Design review of a nanobody against a HigA family antidote protein

The target is an addiction module antidote protein of the HigA family, from Alphaproteobacteria, possibly a single domain of it.

Target sequence: MARIVSRCPTHPGALLREDVIPATERSKAEIARLLGISRQHLYDILAERKPVSPEVGVRLGKLFGNGPGLWIRMQAAYDEW

Starting nanobody, numbered sequentially along the chain: QVQLQESGGGLVQAGGSLRLTCALSERLSNGIAMGWFRQPPGKEREFVASLLGGIGEAHYTDSVKGRFTISRDNAENTLYLQMNSLKTEDTAVYYCAAFGILEDPYFTTYWYWGQGTQVTVSS

Backbone model:
Amino acid sequence: MARIVSRCPTHPGALLREDVIPATERSKAEIARLLGISRQHLYDILAERKPVSPEVGVRLGKLFGNGPGLWIRMQAAYDEW
Amino acid sequence: QVQLQESGGGLVQAGGSLRLTCALSERLSNGIAMGWFRQPPGKEREFVASLLGGIGEAHYTDSVKGRFTISRDNAENTLYLQMNSLKTEDTAVYYCAAFGILEDPYFTTYWYWGQGTQVTVSS
């Protein structure tokens, strides 16, 4: 599945909300617990009110096993838009 | 393209055990989660069990907790589902699945699915 390059880059919160967390079959509360952040902090990220900080990016990379780079690069691409 | 191939299905009496194996054709460098789903006769596909790519705590649908165990062997690119104390309600086609994120400019998500293996539990 390819996307048109001219569109706004994906916010990490949107990807987590719409695709990643649903794919885990776990609740948002459980994901927040596994990340070691508050439920409110996670909700703010999912609502795109707060960014994925480098620290949260590291936590996401450890949880999902894909390392921090993908998450940090995704947030950086969104911010530069 | 990553291919997933299930094996280990078959006919078993209630109370018995089966071990399903899912072989991946290559390591998923961007994999986020892997798991098992099943489709009972005449019903929609439903979640069974999953592992996240990093932290190893497994998640199970309620009906299989205590009876099924998901595990993986990263060296062999293999996911397993050990099914104990099988019930007739466990009769289904079992699918292995993997979910991940591509590092394209828009971080496209993907699902890879196996073709399924039949498990039939007789009373």

All structures and binding effects here are computed predictions that experiments would have to confirm.

The first trial combines G54I in CDR2 with F107W in CDR3, and the variant is less likely to bind, by the model. In the starting design, the backbone of binder G54 hydrogen-bonds to the backbone of target L63 and F64. Isoleucine loses those bonds and rests against target G65 instead. Glycine allows close approaches and backbone angles that a branched residue finds difficult, which may explain the loss. W107 keeps the phenylalanine's contacts with target L70 and M74 and adds R73. The contacts point toward position 54 as the cause, but neither mutation is tested alone. The starting design remains the parent sequence.

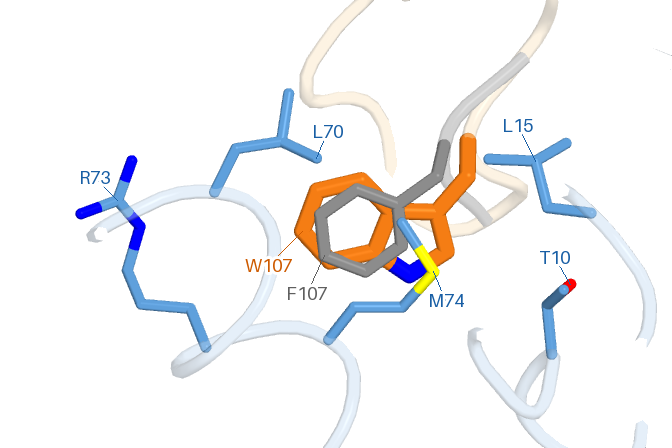
F107W near target L70, R73 and M74, with the old side chain in gray, the new one in orange and the target's residues in blue. Each close-up shows one of several predicted models, with close polar atoms joined by dashes; the text goes by what most predictions agree on, which may be fewer bonds.

Trial 2 makes the CDR2 mutation A58T, which is expected to enhance affinity. Alanine and threonine both only graze target R26, so direct contact does not explain the gain. The neighboring binder residue E57, however, switches its salt bridge from target R33 to R26 and comes to lie against target L34, while binder Y106 loses contact with target R7. Threonine favors an extended backbone and may help position its neighbor. A58T is carried into the parent sequence.

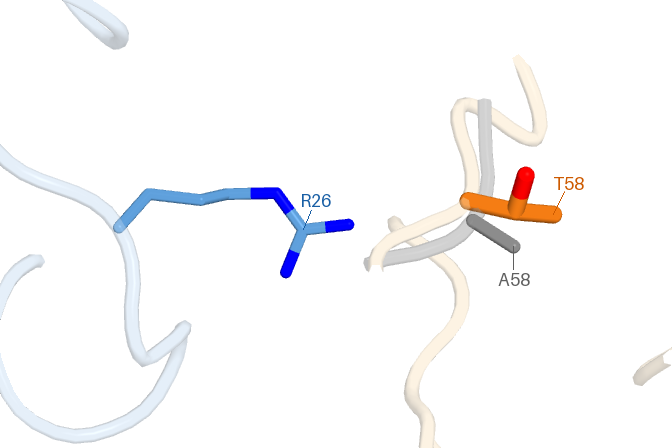
A58T beside target R26.

In trial 3, I32L in CDR1 and F107Y in CDR3 give a nanobody that the model rates more likely to bind. Binder I32 touches target F64 and N66, and leucine keeps both while also reaching V20 and W71. Because leucine branches farther from the backbone, it may fit deeper into this largely hydrophobic patch. Y107 covers target L70 and M74 just as phenylalanine does, and binder Y106 regains target R7. The new leucine contacts offer the simplest explanation, although the pair cannot be separated. Both mutations join the parent sequence.

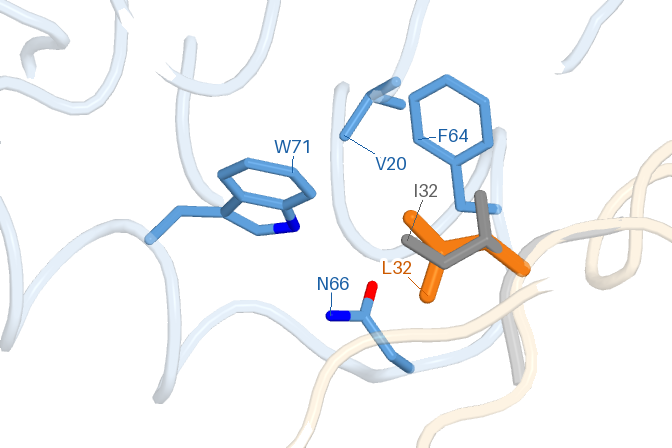
I32L among target V20, F64, N66 and W71.

Trial 4 introduces E57L in CDR2, and this is expected to reduce affinity sharply. The binder's glutamate forms a salt bridge with target R26 and touches L34, though it also sits near the like-charged target E30. Leucine removes that repulsion, keeps the L34 contact and the backbone hydrogen bond to R26, and lies along the arginine. It cannot pair with the arginine's charged tip, however. Binder S50 also loses its hydrogen bond to R26, and binder I55 its backbone bond to target K62. A new backbone bond from binder T58 to R26 does not appear to compensate, suggesting that the arginine needs polar side-chain partners. E57 stays.

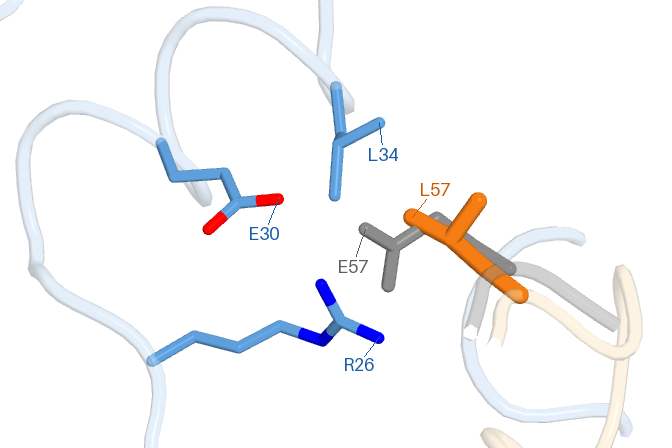
E57L with target R26, E30 and L34.

With L52Y in CDR2 and E103F in CDR3, the trial 5 variant is far less likely to bind, by the model. In the parent sequence, binder L52 nestles among target T24, R26, L63 and F64, and binder E103 forms a salt bridge with target R73. The variant cannot be placed reliably on the target, so its contacts are unknown. Tyrosine may be too bulky for the leucine's site, and phenylalanine cannot make a salt bridge. Either could be responsible, and neither is kept.

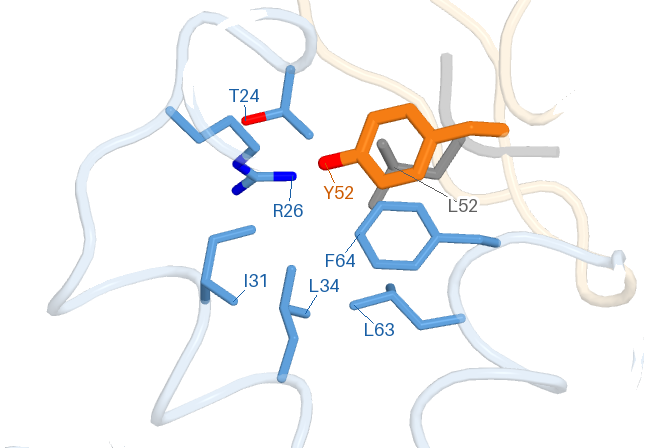
L52Y amid target T24, R26, L63 and F64.

Trial 6 tests Y107T in CDR3, with a reduction in affinity expected. The binder's tyrosine lies across target L70 and M74. Threonine keeps M74 and touches target L15, but it gives up L70, and binder I101 loses its own contact with L15. A short polar side chain probably covers this hydrophobic helical surface less well than a broad ring. The parent sequence retains Y107.

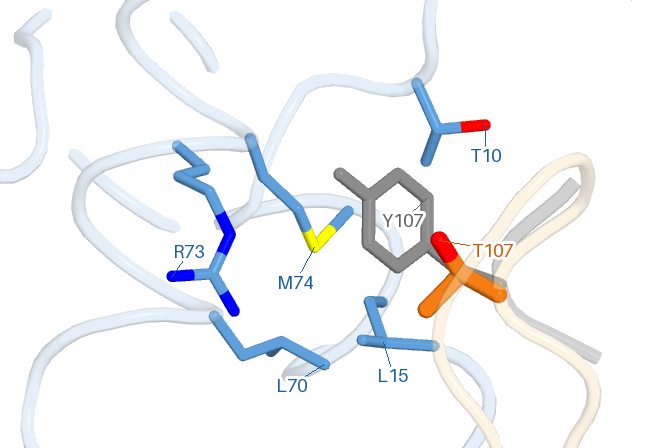
Y107T near target L15, L70 and M74.

F99L, the CDR3 mutation of trial 7, is expected to reduce affinity by a large margin. Binder F99 spans D19, V20 and A23 on a target helix, whereas leucine reaches only V20 and A23. Since the replacement is still hydrophobic, the size of the effect suggests that the ring's reach and flat shape matter here. The mutation is discarded.

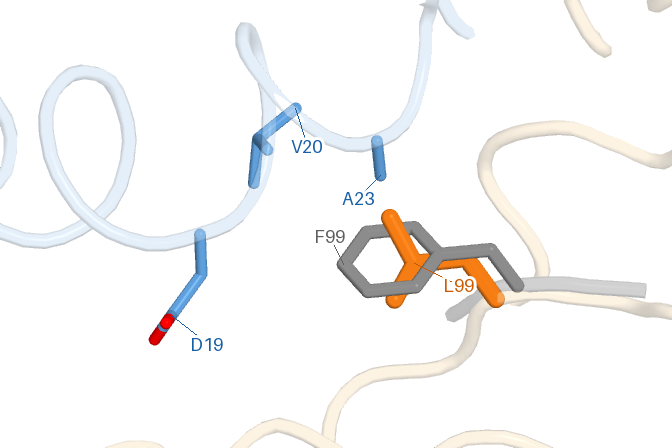
F99L against target D19, V20 and A23.

Trial 8 pairs F99L with Y107F, and by the model the result is much less likely to bind than the parent sequence. This time binder L99 holds only target A23, losing both D19 and V20. F107 preserves the contacts with target L70 and M74. Elsewhere, binder Y106 gains a backbone hydrogen bond to target T10, and binder T109 meets target L15. F99L alone already brings a large predicted loss, so it is probably the main cause, and the trial says little about the tyrosine hydroxyl. The parent sequence is unchanged.

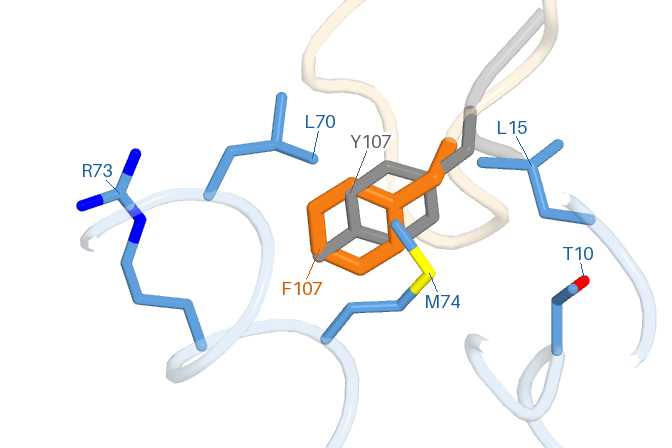
Y107F near target T10, L15, L70 and M74.

In trial 9, G31L in CDR1 is expected to leave affinity about the same. Binder G31 only brushes target F64, and leucine gets no more purchase, while binder L52 loses its contact with F64. The added hydrophobic bulk seems to find nothing to fill at this edge of the interface. G31 is retained.

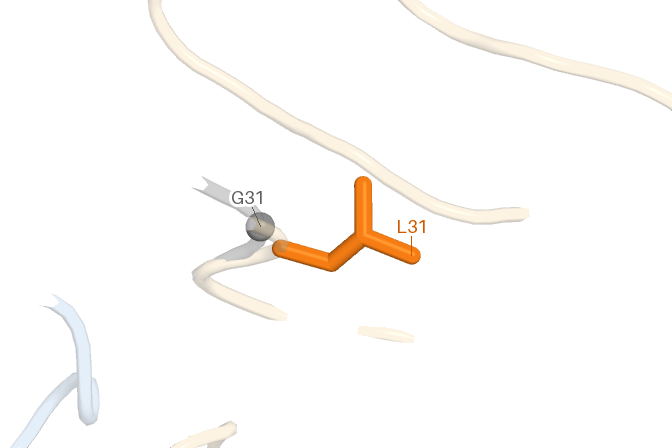
G31L, with no target residue close enough to be drawn.

Trial 10 brings together L52K in CDR2 and Y107L in CDR3, making the nanobody far less likely to bind, by the model. No dependable arrangement of the complex emerges. Lysine would put a positive charge where binder L52 meets target L63 and F64, right beside the positive target R26. Leucine at 107 would remove the ring that covers target L70 and M74. Both variants that replace L52 lose a well-defined binding mode, which casts suspicion on that position, but each also carries a second mutation. Both changes are dropped.

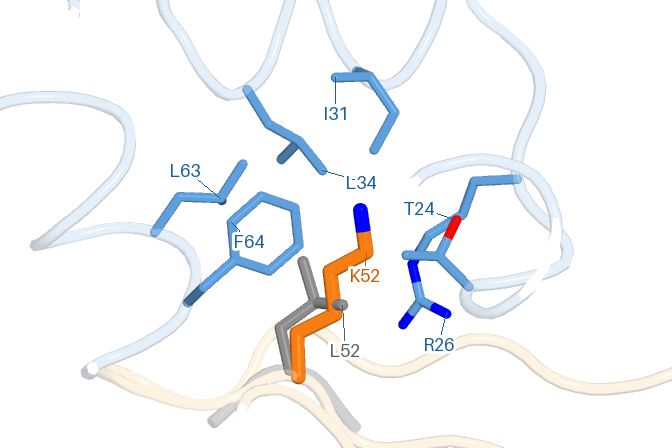
L52K near target T24, R26, L63 and F64, with the variant laid onto the parent sequence's pose.

For Y110V, the CDR3 mutation in trial 11, the model finds the nanobody about as likely to bind as before. Neither tyrosine nor valine makes lasting contact with the target, which fits the neutral result and shows that not every CDR3 aromatic belongs to the interface. The parent sequence keeps Y110.

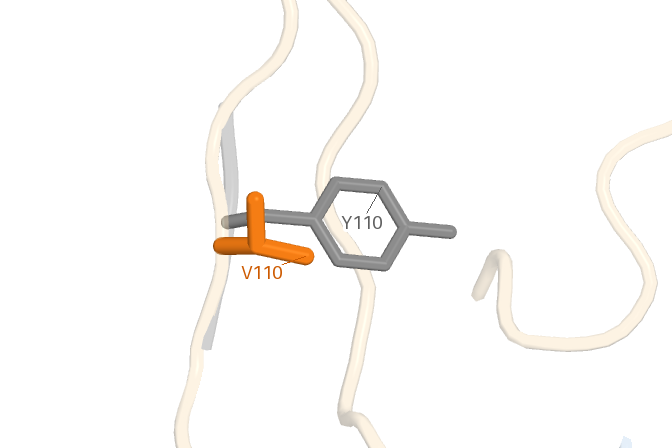
Y110V, with no target residue near enough to show.

Trial 12 makes A33L in CDR1 and G53E in CDR2, and enhanced affinity is expected. Binder A33 has no persistent target contact, but leucine extends to target A23 and T24. Position 53 stays peripheral: glycine skims target L63, F64 and G65, and glutamate skims only F64 and G65. Binder L52 gives up target T24, and binder I55 loses its backbone bond to target K62. The leucine plausibly fills unused space against the target helix, though the gain belongs to the pair. Both mutations enter the parent sequence.

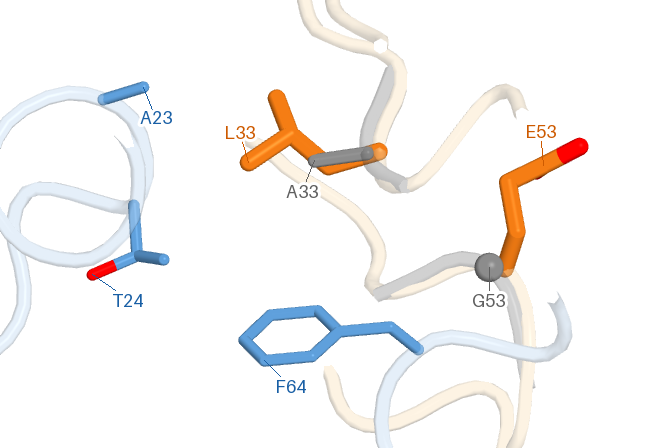
G53E and A33L with target A23, T24 and F64.

The adjacent CDR2 mutations G54E and I55G make up trial 13, and they are expected to reduce affinity greatly. Like the isoleucine tried earlier, E54 loses the backbone hydrogen bonds to target L63 and F64 and touches G65 instead. Binder I55 lies against target K62 and L63 and bonds to the L63 backbone, whereas glycine hardly reaches either. Binder S50 and L52 also lose their hold on target R26, although binder T58 gains a backbone bond to it. The loop appears to depend on close backbone pairing supported by a side chain at 55, but the share due to each mutation is unknown. Neither is adopted.

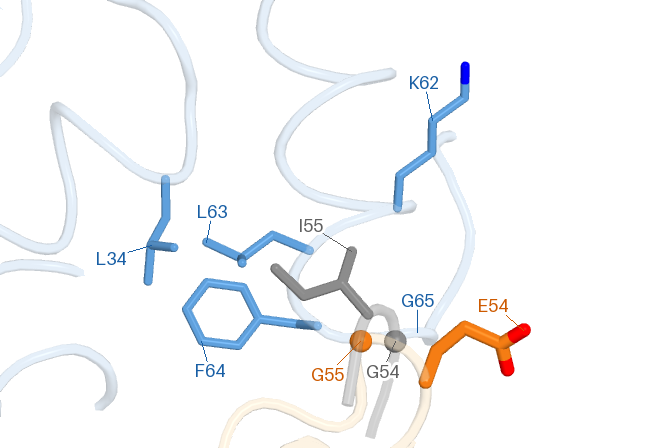
G54E and I55G along target K62, L63, F64 and G65.

Trial 14 tries F99R in CDR3, and by the model binding becomes far less likely. The binder's arginine forms a salt bridge with target D19 but abandons the phenylalanine's contacts with V20 and A23, and the nanobody shifts on the target. Binder L33 loses target A23 and T24, and binder L32 loses target N66. New contacts, including a hydrogen bond from binder E57 to target T24, apparently do not make up the difference. Together with F99L, this suggests that the site needs broad nonpolar coverage more than a partner for its acid. F99 stays in the parent sequence.

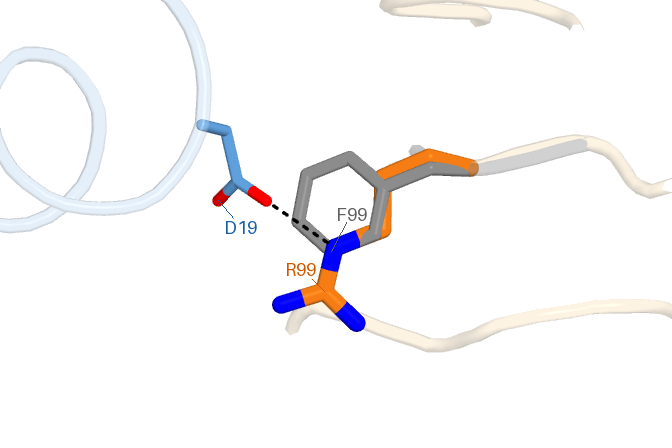
F99R at target D19, with the old binder laid onto the new pose.

Trial 15 applies L32I and Y107F, restoring the starting residues at both positions, and the pair is expected to reduce affinity. Binder I32 still touches target V20, F64 and N66 but falls short of W71. F107 keeps target L70 and M74, and the contacts of binder Y106 with target T10 and binder T109 with target L15 appear as in trial 8. The result agrees with trial 3 and again points to leucine's reach toward W71, without ruling out a role for the tyrosine hydroxyl. L32 and Y107 remain.

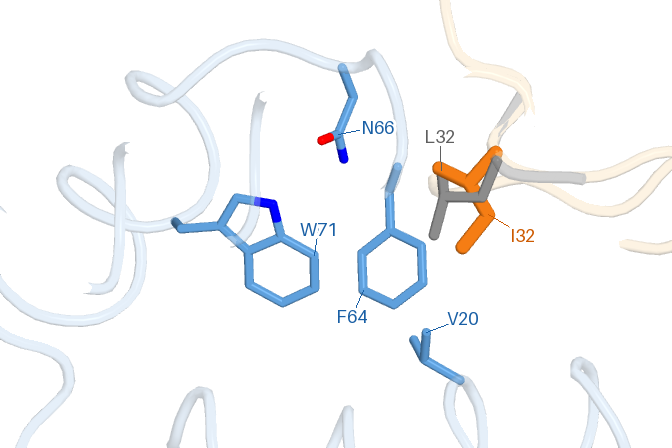
L32I among target V20, F64, N66 and W71.

In trial 16, I55L and E57Q in CDR2 bring little expected change in affinity. Binder L55 keeps the isoleucine's contacts with target K62 and L63 and adds a backbone bond to K62. Q57 replaces the salt bridge to target R26 with a hydrogen bond, keeps the backbone bond and the L34 contact, and removes the like charge near target E30. Binder N30 also gains a hydrogen bond to target N66. Set beside E57L, this suggests that hydrogen bonding matters more at 57 than charge, though the two mutations could be offsetting each other. The parent sequence stands.

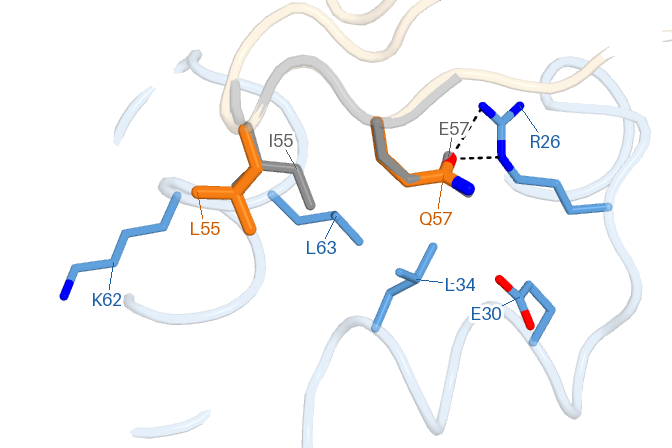
E57Q and I55L with target R26, E30, L34, K62 and L63.

The best design overall comes from trial 12 and carries I32L, A33L, G53E, A58T and F107Y. Its interface is predicted with confidence, and by the model it is far more likely to bind than the starting nanobody.

Final sequence: QVQLQESGGGLVQAGGSLRLTCALSERLSNGLLMGWFRQPPGKEREFVASLLEGIGETHYTDSVKGRFTISRDNAENTLYLQMNSLKTEDTAVYYCAAFGILEDPYYTTYWYWGQGTQVTVSS

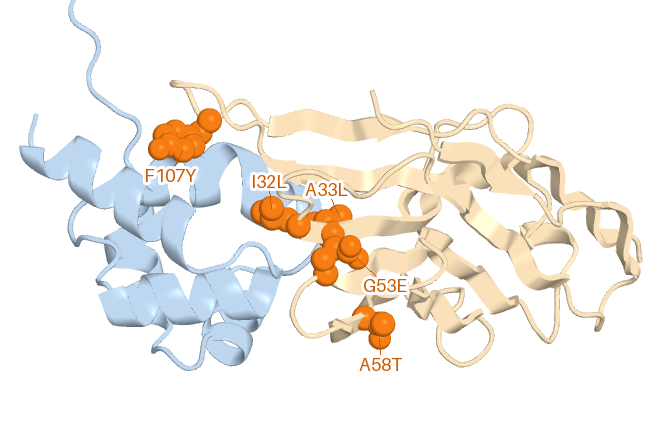
The whole final complex, with the target in pale blue, the binder in pale orange and the side chains that differ from the start as orange spheres.

Against this target, the predictions favor close hydrophobic coverage of the helices. The clearest preference is for phenylalanine at binder position 99, across target D19, V20 and A23. An aromatic ring at 107 suits target L70 and M74, next to binder I101 on target L70 and W71. With support only from paired mutations, leucine is favored at 32, reaching target W71, and at 33, against target A23 and T24. In CDR2, the predictions favor leucine at 52, glycine at 54 for backbone pairing with target L63 and F64, and isoleucine or leucine at 55. Target R26 is best served by binder S50 and a polar partner at 57, glutamate or possibly glutamine, with threonine at 58.

The predictions argue against leucine or arginine at binder position 99, leucine at 57 and threonine at 107. Less directly, they disfavor bulk or charge at 52 and adding a side chain at 54. The substitutions tried at 31 and 110, which have little or no contact with the target, offer no predicted benefit.